# Fitting a Minibinder to a Phage Tail Protein

How do you grip a surface where greasy side chains, charged groups and exposed backbone lie side by side? A binder has to cover the hydrophobic parts while finding partners for the polar groups it takes away from water. That is the problem posed by our target, a phage tail protein from Micromonospora, possibly just one domain of it.

Here is the target: MATLTLTKLWINHAGTGAAIAAQSAPGRTRTITTPGQVQTYAAGTRRPIAAGTRDDTYTFTLRLITTAQLDTLTSWIGQPVQIRNDRGLLLHATYFAIDTADIRGEHRYDATITAHTIGPPDEPALVL

And here is the starting minibinder, 63 residues long: PSRREMWDRIRRILESYPIENRTPDNRRRFMRTLRDATLAQLMQIAADIAEEIREQLAEQAAQ

Backbone model:
């Protein structure tokens, strides 16, 4: 038996628990960011200056979702969601846009979302 | 089925198959994300995982 690869993402509305699930395309990307800069002092010493809260994002593409699933995701724009992947990711996040592509005839789409965390990271395992 | 029974079922499915990058630690982390999931969510997640495994096993058998 060769190795199996799971690709599912589960996204649910945080308030109601309503959920969708779909397979994701390769290249799910988490970006971990803190606003900051490197400051140079008079003697040439360089020090990091970090300000503000982390702005972590998770970018993914859902494959071959239905119009009903897309409508559901659209209704959640700007609202808190929970996102789970097969690797132990749990994000409390929101997203502000859905980039869609028509696939395989009417009523099927690939949807690309960049979700922004809206709370502290729940799991260090989110770092792959 | 109870919430605990579905939790255990998901864990056993993930333990029973040679899933890429499924170390004991990664499996534990996944199971922890389900801590606050409802029974309905657990049933759906179990079904979704089982379906994806079945699809990949069928594809491997067709090779």
């Amino acid at each position: 038996m060769a190795t199996l690869t799971l690709t599912k993402l589960w996204i649910n509305h945080a308030g109601t628990g309503a959920a969708i699930a779909a397979q994701s395309a390769p290249g799910r990307t988490r970006t971990i960011t803190t606003p900051g800069q490197v400051q140079t002092y008079a003697a040439g010493t360089r020090r990091p200056i970090a300000a503000g809260t982390r702005d972590d994002t998770y970018t993914f593409t859902l494959r071959l979702i239905t119009t009903a699933q897309l409508d559901t995701l659209t209704s959640w724009i700007g609202q808190p969601v929970q996102i789970r992947n097969d690797r132990g990711l749990l994000l409390h996040a929101t997203y502000f846009a859905i980039d869609t592509a028509d696939i395989r005839g009417e009523h099927r789409y690939d949807a690309t979302i960049t979700a922004h965390t809206i709370g502290p990271p729940d799991e260090p395992a989110l770092v792959l | 089925p109870s919430r605990r029974e579905m939790w255990d079922r998901i864990r056993r499915i993930l333990e029973s198959y040679p899933i890429e990058n499924r170390t004991p630690d990664n499996r534990r982390r996944f199971m922890r994300t389900l801590r606050d999931a409802t029974l309905a969510q657990l049933m759906q997640i179990a079904a979704d995982i089982a379906e994806e495994i079945r699809e990949q096993l069928a594809e491997q058998a067709a090779q």

Every complex we discuss is a prediction, and every effect on binding is estimated from those models rather than measured.

At the outset, a binder loop spanning Tyr17 to Arg22 runs along the target's N-terminal segment. The binder's second helix meets the target around Arg84 to Leu90, and its third passes target Trp10. Each variant is made from, and compared with, the best design so far, which we call the working design.

## 1. D48E

We begin with D48E, and computed binding goes down. Binder Asp48, in the third helix, lies against target Lys8 and Trp10 and hydrogen-bonds to the tryptophan. Glutamate keeps the charge but adds a methylene, and the model no longer settles on a reliable complex. The reach of the acid probably matters here.

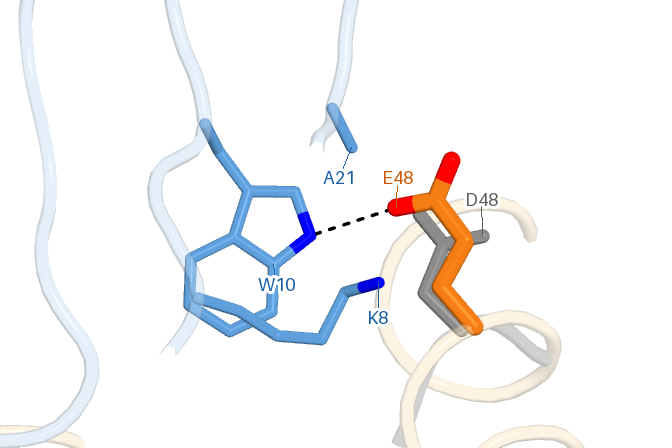
D48E beside target Lys8, Trp10 and Ala21, with the old side chain in gray, the new one in orange and the target's residues in blue. Dashes in these pictures mark polar contacts in a single prediction; the text goes by what most predictions agree on, which may be fewer bonds.

## 2. I49V

Next door, I49V is predicted to be harmless. Binder Ile49 rests on target Trp10, and valine, one carbon smaller, does too. The extra carbon seems dispensable, but with nothing gained we keep isoleucine.

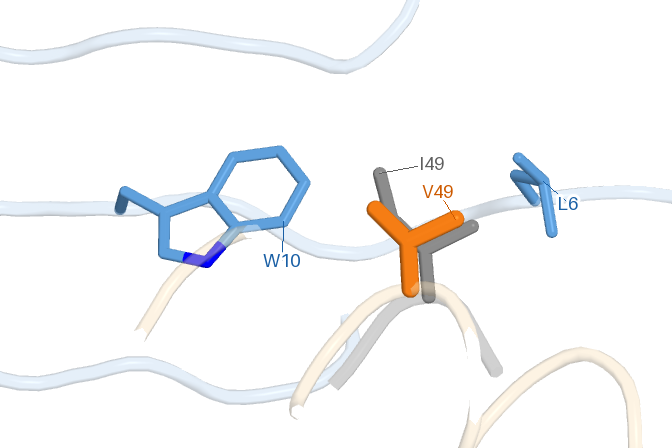
I49V with target Leu6 and Trp10.

## 3. E20D, R29Q and F30H

The combination of E20D, R29Q and F30H underperforms in silico. Binder Glu20 pairs its backbone with target Leu4 and hydrogen-bonds to Thr5. In the second helix, binder Arg29 only grazes target Gly88, while Phe30 sits against target Trp10, Asn85, Asp86 and Gly88. The variant's placement is uncertain, and we cannot assign that to any one mutation.

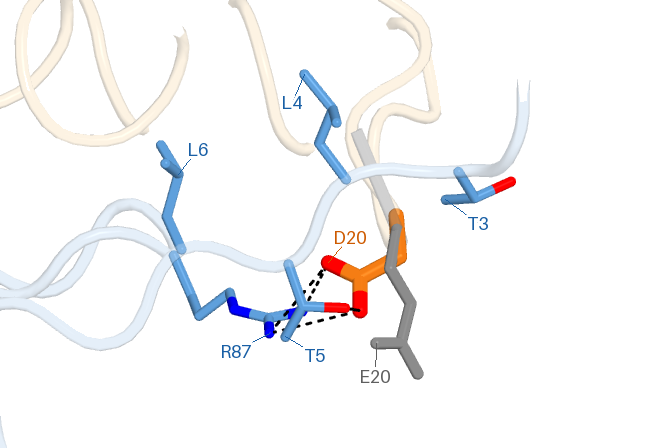
E20D alongside target Thr3 through Leu6 and Arg87.

## 4. L57R

With L57R, computed binding hardly moves. Binder Leu57, late in the third helix, touches target Met1 and Leu4, whereas arginine finds no lasting partner. Binder Glu52 also loses its hydrogen bonds to target Thr7. These contacts appear to be expendable, though the working design retains leucine.

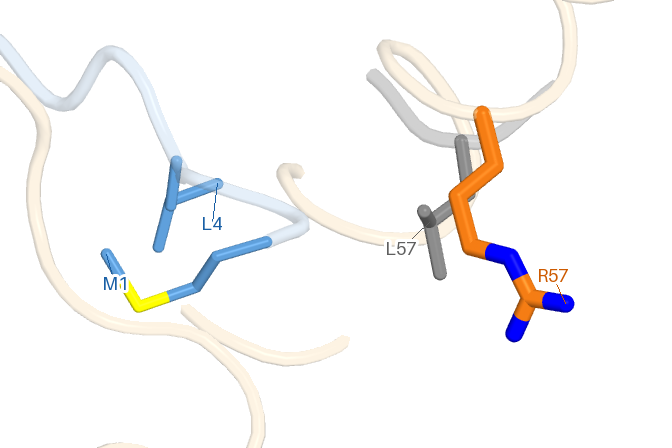
L57R near target Met1 and Leu4.

## 5. I49L

I49L comes out level in the prediction. Leucine lies on target Trp10 as isoleucine does, with a few contacts shifting elsewhere. Taken with valine, this suggests that the indole accepts several aliphatic shapes at binder position 49. Isoleucine stays.

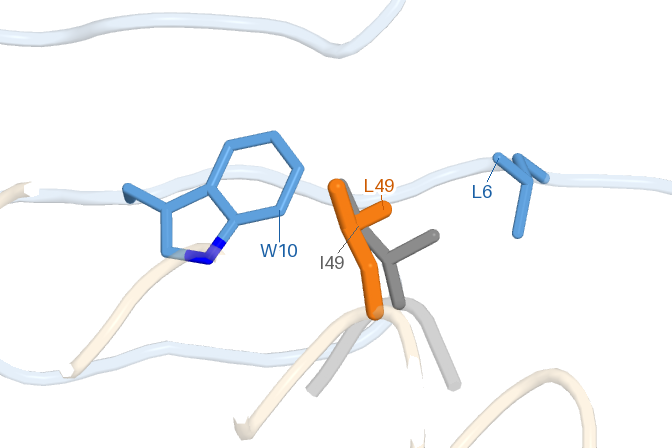
I49L with target Leu6 and Trp10.

## 6. Y17M, F30H and Q60M

A variant carrying Y17M, F30H and Q60M is less likely to bind, by the model. Binder Tyr17 originally covers target Leu4, Phe30 meets Trp10, and Gln60 hydrogen-bonds to the backbone of Ala2, which methionine's side chain cannot do. No trustworthy arrangement emerges. Histidine at position 30 has now appeared in two setbacks, but always in company.

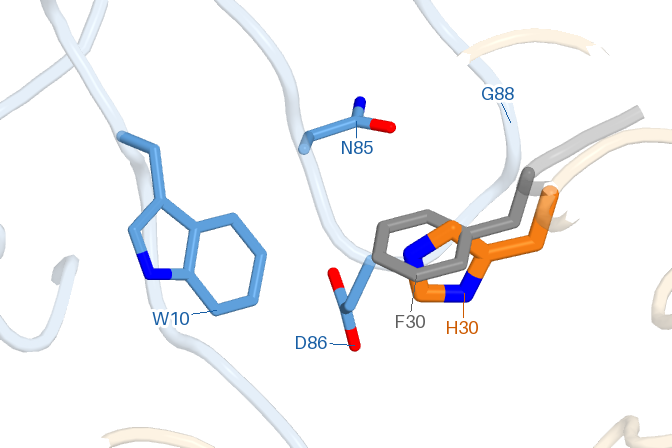
F30H among target Trp10, Asn85, Asp86 and Gly88.

## 7. F30N

F30N on its own sends computed binding sharply down. A small amide replaces the binder ring that spans target Trp10 and the turn from Asn85 to Gly88, and the model cannot dock the result with confidence. We can infer that this spot needs a broad nonpolar face, which would also fit the histidine results.

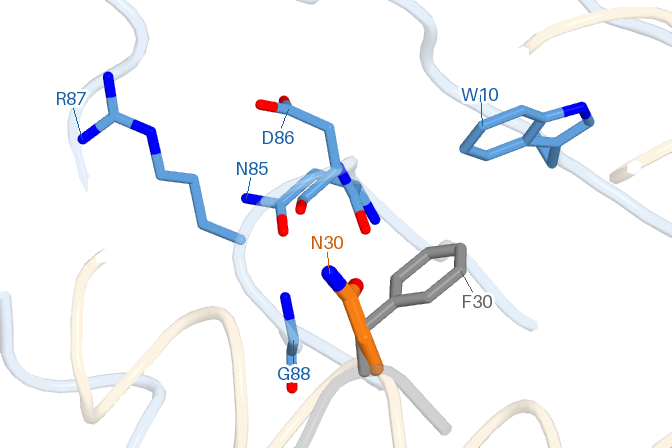
F30N, overlaid on the working design's pose, with target Trp10 and Asn85 through Gly88.

## 8. I19Q, R29H and Q60N

Together, I19Q, R29H and Q60N are predicted to be harmful. Before the change, binder Ile19 leans on target Leu6, Arg29 brushes Gly88, and Gln60 reaches the Ala2 backbone. Afterward the binder's position is unresolved. Putting an amide against a leucine is a plausible cost, though the other mutations may contribute.

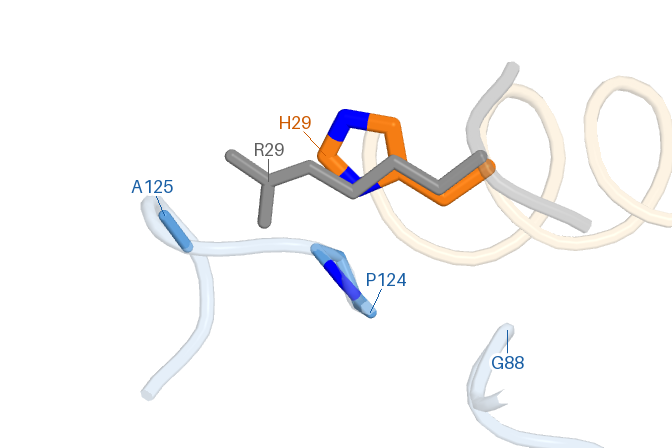
R29H near target Gly88, Pro124 and Ala125.

## 9. R22Q, T23S and R27V

R22Q, T23S and R27V leave computed binding about where it is. Binder Arg22 donates a hydrogen bond to the backbone of target Asp86, while glutamine here only skims Asp86 and Arg87. Binder positions 23 and 27 have no persistent target contact before or after. That hydrogen bond looks optional, and we adopt none of the three.

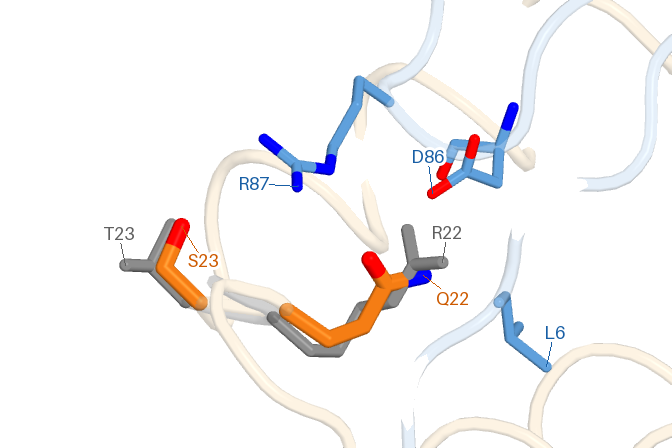
R22Q and T23S with target Leu6, Asp86 and Arg87.

## 10. I19M, Q56S and Q60I

The trio I19M, Q56S and Q60I comes out behind in the prediction. It alters binder Ile19, which touches target Leu6, along with Gln56 and Gln60, which hydrogen-bond to the target backbone at Thr5 and Ala2. Serine is much shorter than glutamine, and isoleucine has no polar tip. The grip on the N-terminal segment may suffer, but without a dependable model of the complex we cannot say where.

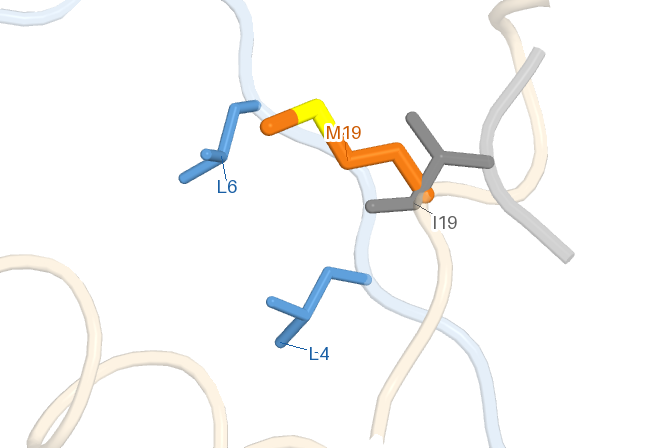
I19M beside target Leu4 and Leu6.

## 11. E20D

Taken alone, E20D outperforms the working design in silico. Binder Asp20 preserves the contact with target Thr3 and the backbone pairing with Leu4, but drops the hydrogen bond to Thr5. Binder Glu52 trades its hydrogen bonds to target Thr7 for one to Gln23. These contacts do not clearly explain the gain, though it suggests that the trouble in variant 3 involves its other mutations. We carry Asp20 forward.

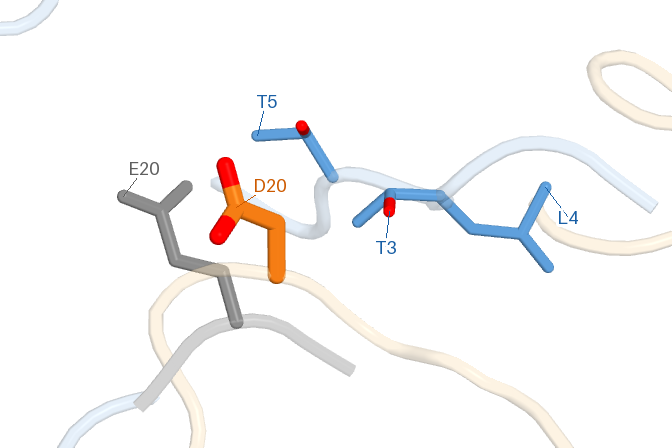
E20D against target Thr3, Leu4 and Thr5.

## 12. F30D, A37S and L57M

Combining F30D, A37S and L57M makes the design far less likely to bind, by the model. Binder Ala37 is only just in reach of target Arg84, Leu57 covers Met1 and Leu4, and Phe30 meets Trp10, Asn85 and Asp86. The variant has no convincing docked position. Given F30N, we suspect the aspartate, which removes the ring and brings a negative charge toward target Asp86, but it is not tested alone.

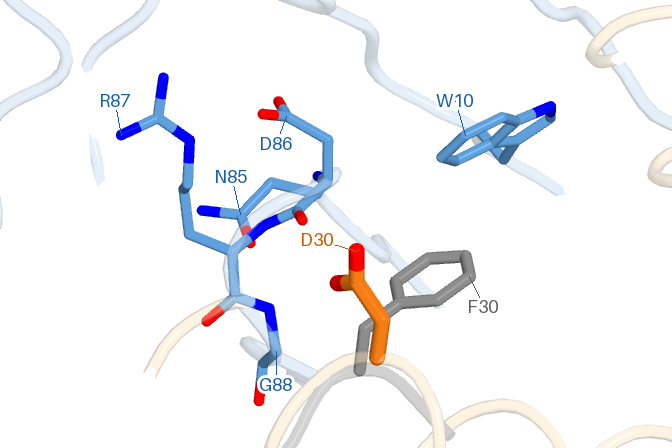
F30D, overlaid on the working design's pose, with target Trp10 and Asn85 through Gly88.

## 13. A37L

A37L is predicted to be helpful. In the loop after the binder's second helix, leucine lies against target Arg84, which alanine scarcely reaches. Arginine has a hydrocarbon stem, and covering it may account for the gain, even as hydrogen bonds to target Asn12 and Gln23 disappear elsewhere. Leu37 joins the working design.

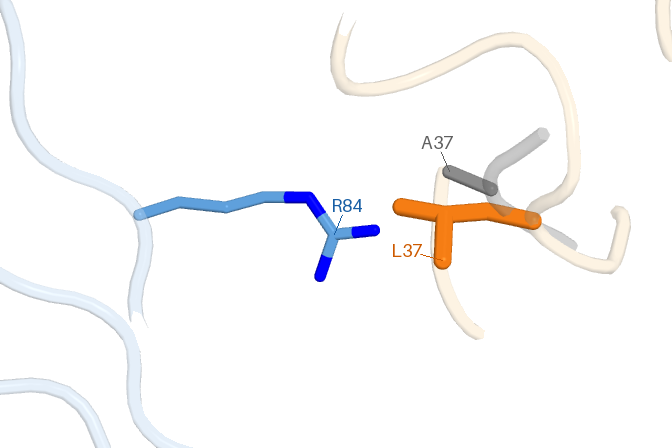
A37L next to target Arg84.

## 14. D48K

When we make D48K, computed binding goes down steeply. Binder Asp48 hydrogen-bonds to target Trp10 and touches Ala21. Lysine gives up the hydrogen bond and makes only glancing contact with target Thr7 and Ala21. It cannot accept a bond from the indole, and nearby target Lys8 may repel it. Since glutamate also falls short, both length and charge seem to count.

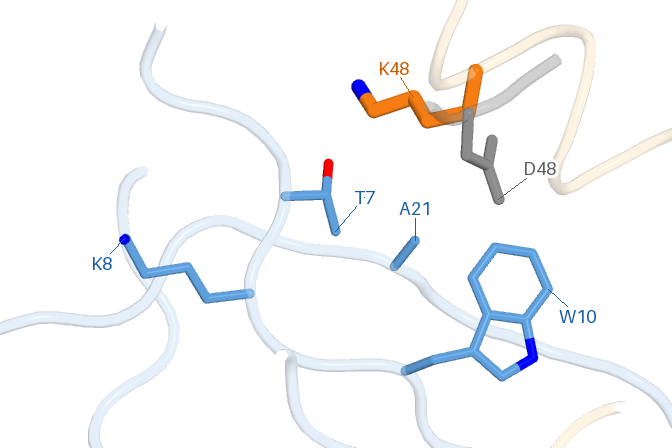
D48K with target Thr7, Lys8, Trp10 and Ala21.

## 15. D20W

D20W underperforms badly in silico. Binder tryptophan keeps the backbone pairing with target Leu4 and spreads over Thr3, Thr5 and Arg87. It loses a hydrogen bond to Thr5 that Asp20 makes in the current model, and binder Gln60 lets go of the target's Thr3 backbone. Touching more residues is not enough, perhaps because this polar edge suits a compact acid better than a bulky ring.

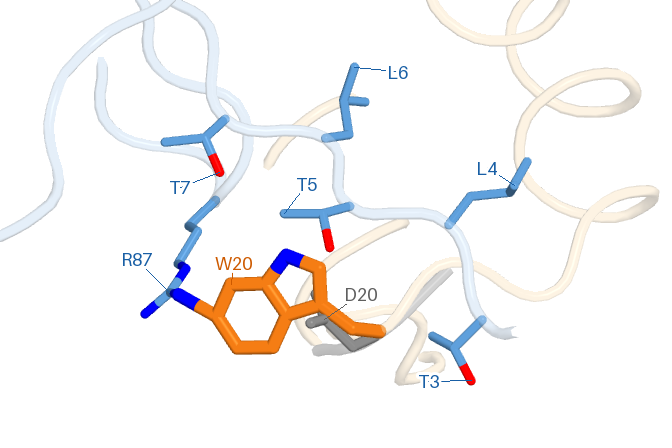
D20W along target Thr3 through Thr7 and Arg87.

## 16. F30I, I53L and Q56M

With F30I, I53L and Q56M, the variant comes out far behind in the prediction. The mutations replace binder Phe30 at target Trp10, Ile53 at Leu4, and Gln56, which hydrogen-bonds to the Thr5 backbone. The model finds no secure placement. Isoleucine is hydrophobic but lacks a flat ring, so shape may matter at position 30, although the accompanying mutations leave that open.

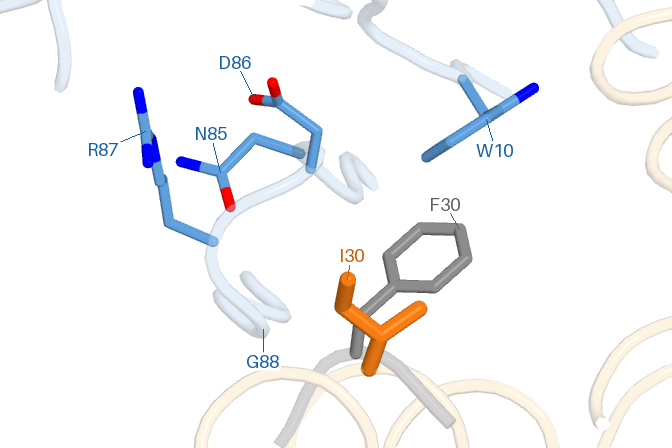
F30I with target Trp10 and Asn85 through Gly88.

## 17. R22Q, N26H and Q44F

Now take R22Q, N26H and Q44F, with which computed binding goes up substantially. Binder Gln22 maintains the hydrogen bond to the target's Asp86 backbone, and His26 settles against Arg87, which asparagine only brushes. In the third helix, Phe44 covers target Ala19, Ile20 and Ala21, where glutamine has no stable contact. Binder Asn21 also gains a hydrogen bond to the target's Leu6 backbone.

Burying that nonpolar stretch of strand is an attractive explanation, but no variant isolates it. All three mutations enter the working design.

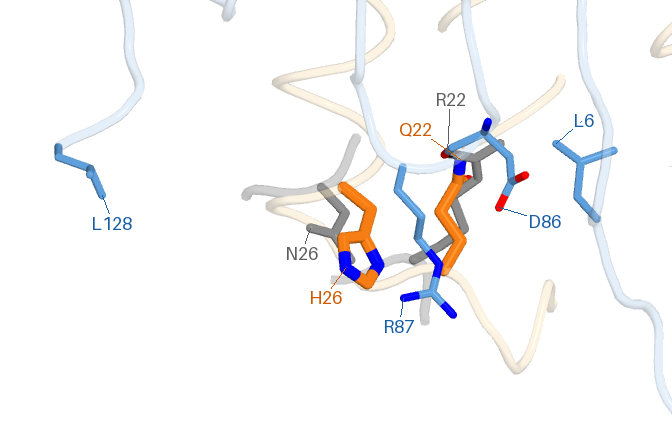
R22Q and N26H with target Leu6, Asp86, Arg87 and Leu128.

## 18. D20T, T33S and F44Q

D20T, T33S and F44Q together are predicted to be very harmful. Binder Thr20 keeps the backbone pairing with target Leu4 but loses the hydrogen bond to Thr3. Ser33, a methyl smaller than threonine, retains its backbone hydrogen bond to target Arg84 and still touches Leu90, but no longer nestles against Arg84 and Gly88. Gln44 leaves target Ala19 to Ala21 uncovered, and the salt bridge from binder Asp48 to target Lys8 goes too. This fits a role for Phe44 without proving one, and the working design stands.

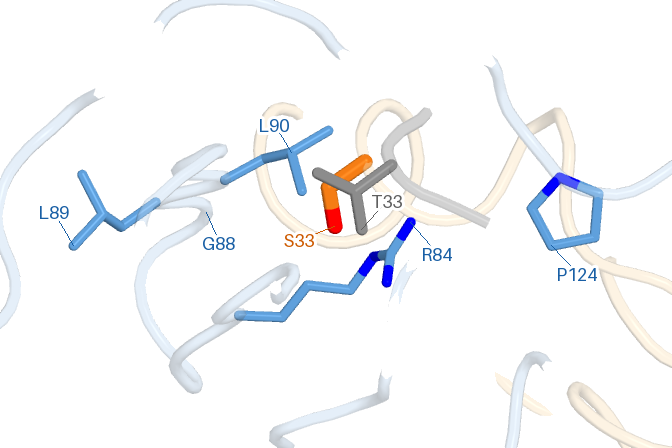
T33S with target Arg84, Gly88, Leu89, Leu90 and Pro124.

## What this target wants

The best design is variant 17, which carries E20D, R22Q, N26H, A37L and Q44F. Its modelled interface is confident, and it far outperforms the starting design in silico.

Here is its sequence: PSRREMWDRIRRILESYPIDNQTPDHRRRFMRTLRDLTLAQLMFIAADIAEEIREQLAEQAAQ

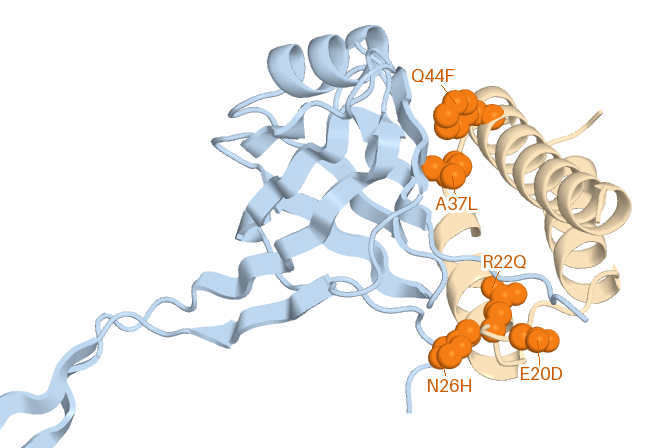
The whole final complex, with the target in pale blue, the binder in pale orange and the side chains that differ from the start as orange spheres.

The predictions favor a hydrophobic cluster around target Trp10, built from binder Phe30, Ile45 and Ile49. Position 30 appears to need its phenyl ring, while position 49 also takes valine or leucine. Beside them, the models prefer aspartate at binder position 48, where it hydrogen-bonds to target Trp10 and forms a salt bridge with Lys8, as binder Glu52 also does with that lysine.

Along the target's N-terminal segment, they favor a short acid at binder position 20, with its backbone paired to target Leu4. Binder Ile19, Asn21, Gln56 and Gln60 add packing and hydrogen bonds, though their individual worth is untested. Farther out, leucine at binder position 37 is preferred to alanine against target Arg84. Phe44 over target Ala19 to Ala21 and His26 against Arg87 are favored as part of a set with Gln22. Binder positions 23, 27 and 57 tolerate the changes tried in variants 4 and 9.

What the predictions disfavor is a small polar residue at binder position 30, a longer or positive side chain at 48, and a bulky ring at 20.